Q: The target is a HIT domain-containing protein from the Patescibacteria group: MDDCIFCKIAKGEIPSDKVYEDDEVLAFLDISPKVPGHTLLIPKQHYPWFEDLPDELLDKVFRAAKRIAKDMKKDSSVGYVQVSVVGKDVPHAHVHLLPQKGISKASAL

The starting minibinder is: MERYLAKLYLVDKDGNPFPVKPDLIVDLDDEGDNKDVDERQMSFPKLMRKILKESKEIDSFIIELHKLN

A: Every structure and outcome here is a computed prediction, not a laboratory measurement.

Q: Is the candidate with binder substitution Met42Leu predicted to be better, worse or tied?

A: Tied, so the starting design remains the baseline. Neither side chain at this helix position makes steady contact with the target.

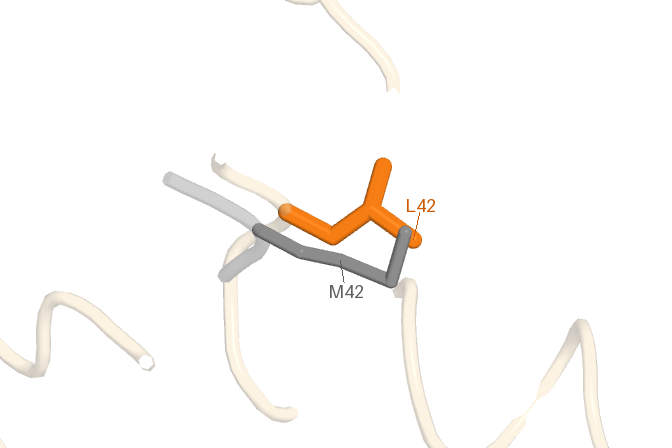
Met42Leu is shown with the old side chain gray and the new one orange; target residues, otherwise blue, are too distant to appear. Each close-up shows one of several predicted models, with close polar atoms joined by dashes; only those that persist from model to model count as bonds in the text.

Q: Does Leu28Met improve predicted affinity?

A: Yes, greatly, and it becomes the baseline. Both loop residues rest against target Lys66 and Lys70, but methionine adds a backbone hydrogen bond to Lys70. The salt bridge to that lysine passes from binder Asp29 to Asp30, and binder Asp33 pairs with target Lys66. Flexible methionine may help the loop settle against these lysines.

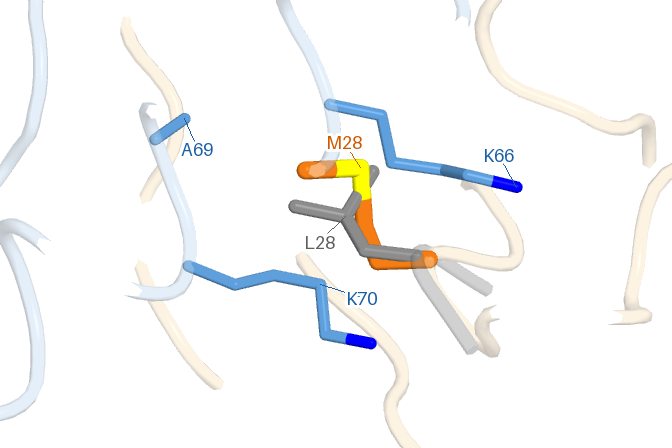
Leu28Met is shown with target Lys66, Ala69 and Lys70.

Q: Is binding expected to be tighter or looser after Phe44Met?

A: Far looser, so Phe44 stays. On the binder helix, methionine still meets target Phe62 and Val83 but loses Lys66, and the new bonds from binder Met28 and Asp33 disappear. The broad ring probably fills this space better.

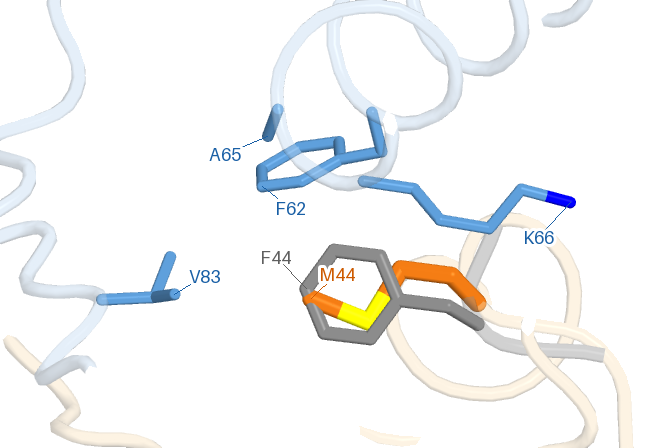
Phe44Met is shown with target Phe62, Lys66 and Val83.

Q: How do Met42Leu, Pro45Tyr and Ser60Gly rank together: better, worse or tied?

A: Better in the prediction, and all three carry forward. The binder shifts: Leu42 now reaches target Leu58 and Asp59, while Tyr45 meets target Leu58 and Phe62, where proline met Phe62 and Arg63. In the strand, Gly60 largely gives up serine's contact with target Val86. Binder Asp38 gains salt bridges to target Arg63 and Lys66. No single substitution can take the credit.

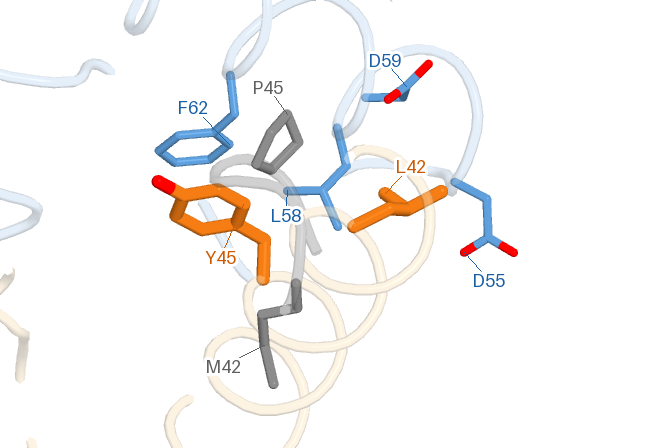
Pro45Tyr and Met42Leu are shown with target Asp55, Leu58, Asp59 and Phe62, the old binder overlaid on the new pose.

Q: Do Asp38Ser, Tyr45Val and Asp59Asn raise modelled affinity?

A: No, it is about equal, and the baseline stands. Ser38 trades both salt bridges for a hydrogen bond to target Arg63, Val45 still meets target Leu58 and Phe62, and binder position 59 remains peripheral. New contacts, including binder Pro17 with target Ala106, may compensate.

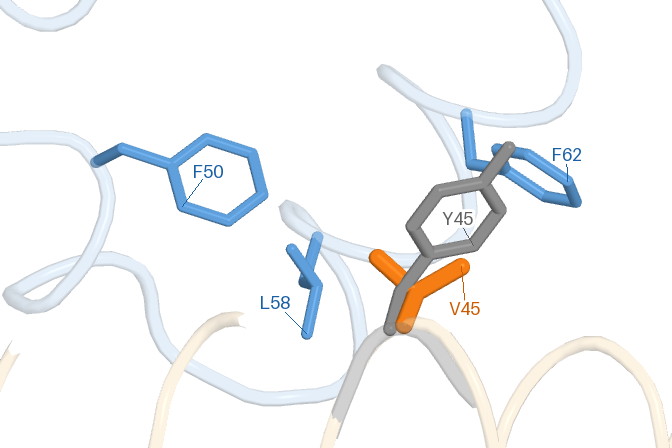
Tyr45Val is shown with target Phe50, Leu58 and Phe62.

Q: Tighter or looser predicted binding with Leu42Asp, His66Asn and Lys67Arg?

A: Looser, so none is kept. Asp42 loses leucine's contacts with target Leu58 and Asp59, perhaps repelled by the latter. On the binder strand, Asn66 and Arg67 only graze target Tyr80 and Lys73, against which their predecessors rested. Any of these losses could matter.

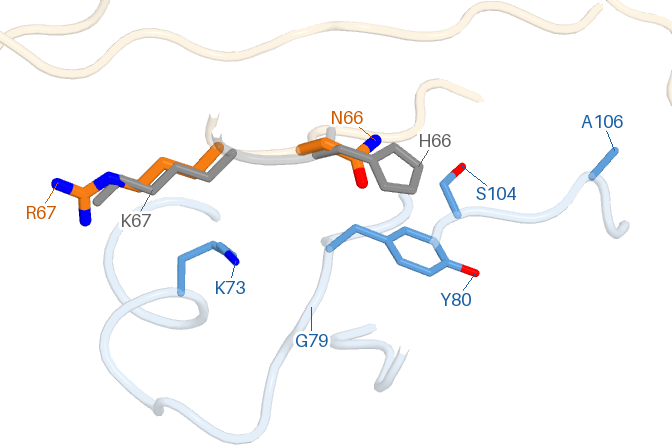
His66Asn and Lys67Arg are shown with target Lys73, Gly79 and Tyr80.

Q: Better, worse or tied for Met28Leu, Lys46Ala and His66Pro?

A: Predicted worse, leaving the baseline unchanged. Leu28 lets go of target Lys66 and Lys70, and Ala46 cannot keep the helix's salt bridge to target Asp55. Pro66 leaves target Tyr80 for Ala106 and a backbone hydrogen bond to Lys73. Undoing the helpful Met28 plausibly contributes.

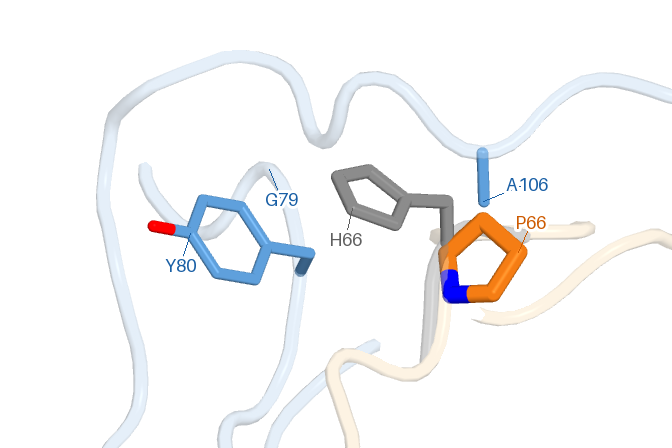
His66Pro is shown with target Gly79, Tyr80 and Ala106.

Q: Is computed affinity higher with Glu64Lys, Leu65Phe and Leu68Met?

A: No, it is poorer, and the candidate is dropped. Lys64 still lies against target Tyr80, Phe65 keeps the backbone bond to target Val81 and adds contact with Val83, and binder position 68 stays unengaged. Binder Met48 loses target Phe50, but the contacts offer no clear explanation.

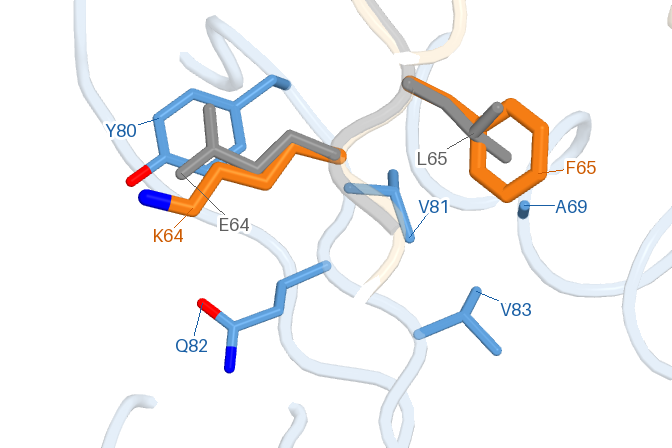
Leu65Phe and Glu64Lys are shown with target Tyr80, Val81 and Val83.

Q: Does Arg49Lys tighten or loosen modelled binding?

A: Neither, really, so Arg49 stays. From the helix, both side chains lie along target Phe50, Glu51 and Leu58, hydrogen-bond to the Leu53 backbone and form a salt bridge with Asp55. Either long, positive residue seems to serve.

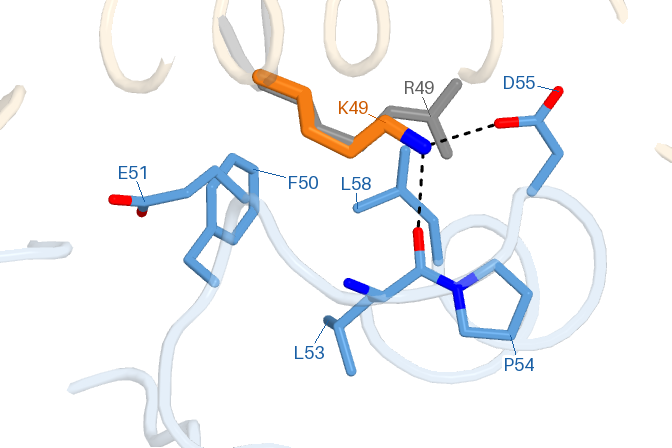
Arg49Lys is shown with target Phe50, Glu51, Leu53, Asp55 and Leu58.

Q: Which prediction fits Asp29Ser: better, worse or tied?

A: Better, and Ser29 joins the baseline. Both loop residues only brush target Lys66 and Lys70, and binder Asp38 loses its salt bridge to target Lys66, so the contacts do not explain the gain.

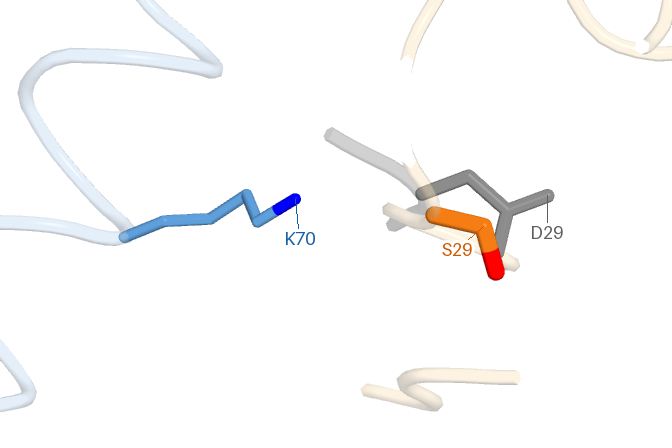
Asp29Ser is shown with target Lys70.

Q: Do Val37Phe, Gln41Ile and Tyr45Pro improve on the baseline's predicted affinity?

A: Yes, and these helix substitutions are all kept. Phe37 reaches target Phe62 and Lys66, where valine had no lasting contact, while Ile41 gives up glutamine's contact with Phe62. Pro45 retains target Leu58 and Phe62 and adds Phe50. Binder Lys46 switches its salt bridge from target Asp55 to Asp59. Together they may cover the hydrophobic patch better.

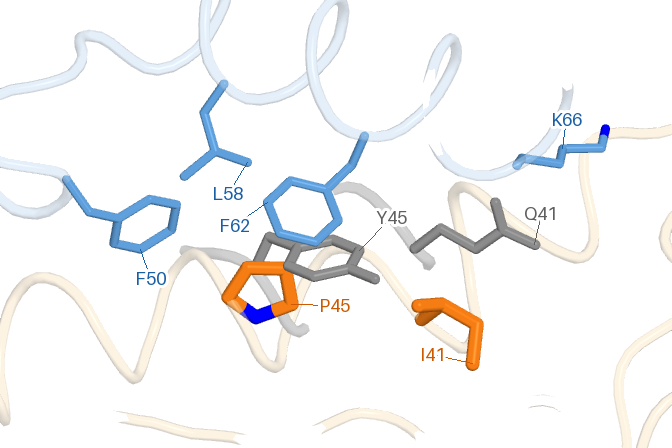
Tyr45Pro and Gln41Ile are shown with target Phe50, Leu58, Phe62 and Lys66.

Q: Tighter or looser after Pro45Val?

A: Predicted binding is about the same, so proline stays. Both touch target Phe50, Leu58 and Phe62, suggesting that a compact nonpolar side chain is enough.

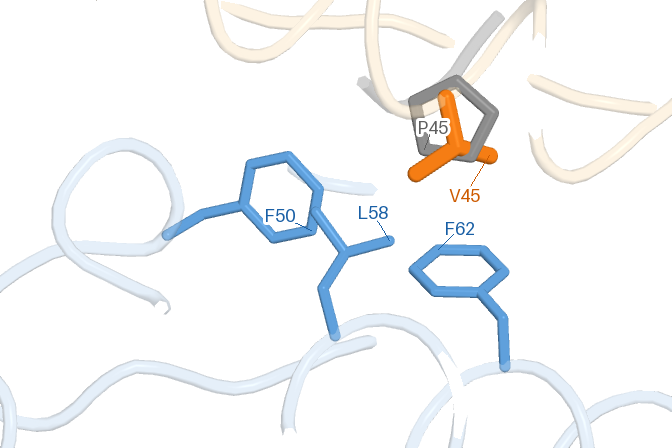
Pro45Val is shown with target Phe50, Leu58 and Phe62.

Q: Is the candidate with Arg49Leu, Leu52His and Ile62Leu better, worse or tied?

A: Far worse by prediction, and it is set aside. Leu49 keeps much of arginine's packing but loses the salt bridge to target Asp55 and the hydrogen bond to Leu53. His52 hydrogen-bonds to target Glu51 instead of leaning on it, and Leu62 touches target Ser84 as well as Gln82. The lost charge is a likely cause, though it is not isolated.

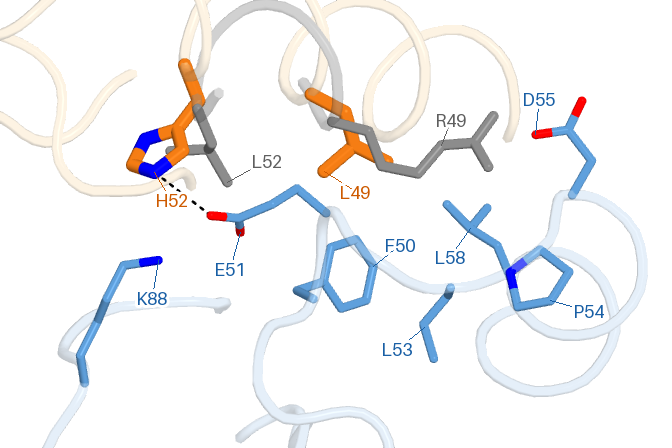
Arg49Leu and Leu52His are shown with target Glu51, Leu53 and Asp55.

Q: Does Tyr9Phe give better expected affinity?

A: No, about equal, and tyrosine remains. Without its hydroxyl, this residue in the binder's first strand loses steady contact with target Ala106, apparently at little cost.

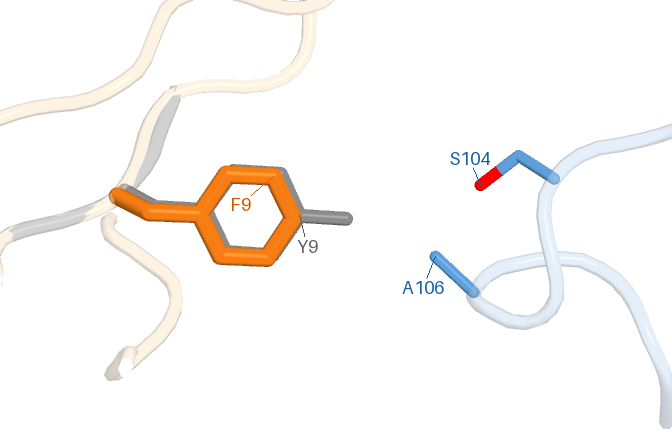
Tyr9Phe is shown with target Ser104 and Ala106.

Q: Is modelled binding tighter or looser with Leu52Tyr, Gly60Ile and Leu65Met?

A: Far looser, so the baseline holds. Tyr52 keeps target Glu51 and adds a hydrogen bond to Lys88, Ile60 presses against target Phe50 and Val85 where glycine made little contact, and Met65 preserves the backbone bond to target Val81. Binder Pro45 loses target Phe50, so crowding is possible, but the cause is uncertain.

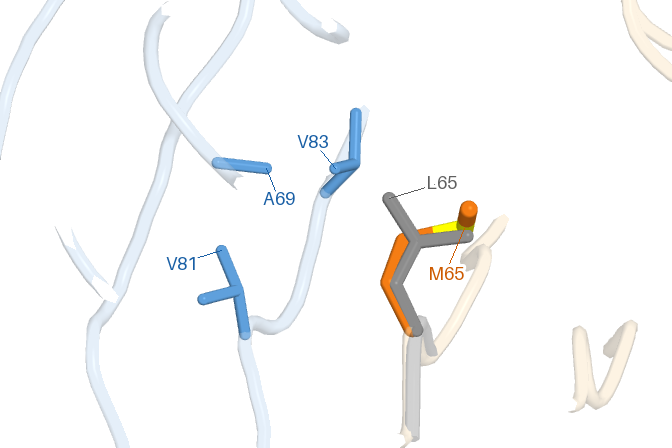
Leu65Met is shown with target Ala69, Val81 and Val83.

Q: And Leu65Asp: better, worse or tied?

A: Predicted far worse, so leucine stays. Asp65 keeps the backbone bond to target Val81 and gains a salt bridge to Lys73, but binder Met28 loses its hold on target Lys70. Placing a charge beside the target's valines probably costs more than the bridge repays.

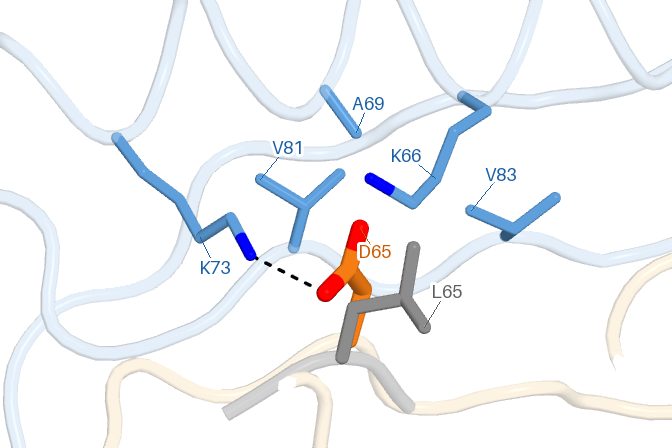
Leu65Asp is shown with target Lys73, Val81 and Val83.

Q: Which design ranks best overall?

A: The one carrying Leu28Met, Asp29Ser, Val37Phe, Gln41Ile, Met42Leu and Ser60Gly, which ranks far above the start and has a confidently predicted interface: MERYLAKLYLVDKDGNPFPVKPDLIVDMSDEGDNKDFDERILSFPKLMRKILKESKEIDGFIIELHKLN

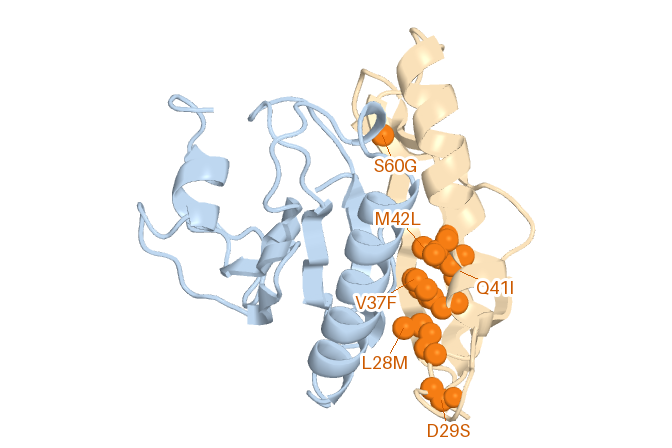
The final complex shows the target pale blue and the binder pale orange, with side chains that differ from the start as orange spheres.

Q: What does this target want from a binder?

A: The predictions favor a helix that covers target Phe50, Leu58 and Phe62 with nonpolar side chains: binder Phe37, Leu42, and proline or valine at 45. The support for Phe37 and Leu42 comes only from combined substitutions. Phenylalanine is strongly preferred to methionine at binder position 44, at least before the pose shifts.

Around that patch, they favor complementary charges: arginine or lysine at binder position 49 for target Asp55, binder Lys46 for target Asp59, and binder Asp30 and Asp38 for target Lys70 and Arg63. The binder loop does best with Met28 and Ser29.

Binder Phe61, Ile63 and Leu65 pair backbone to backbone with target Val85, Val83 and Val81. The predictions argue against aspartate at binder position 65 and, less directly, against bulk at 60 or losing the charge at 49. An added salt bridge or hydrogen bond does not by itself mean tighter predicted binding.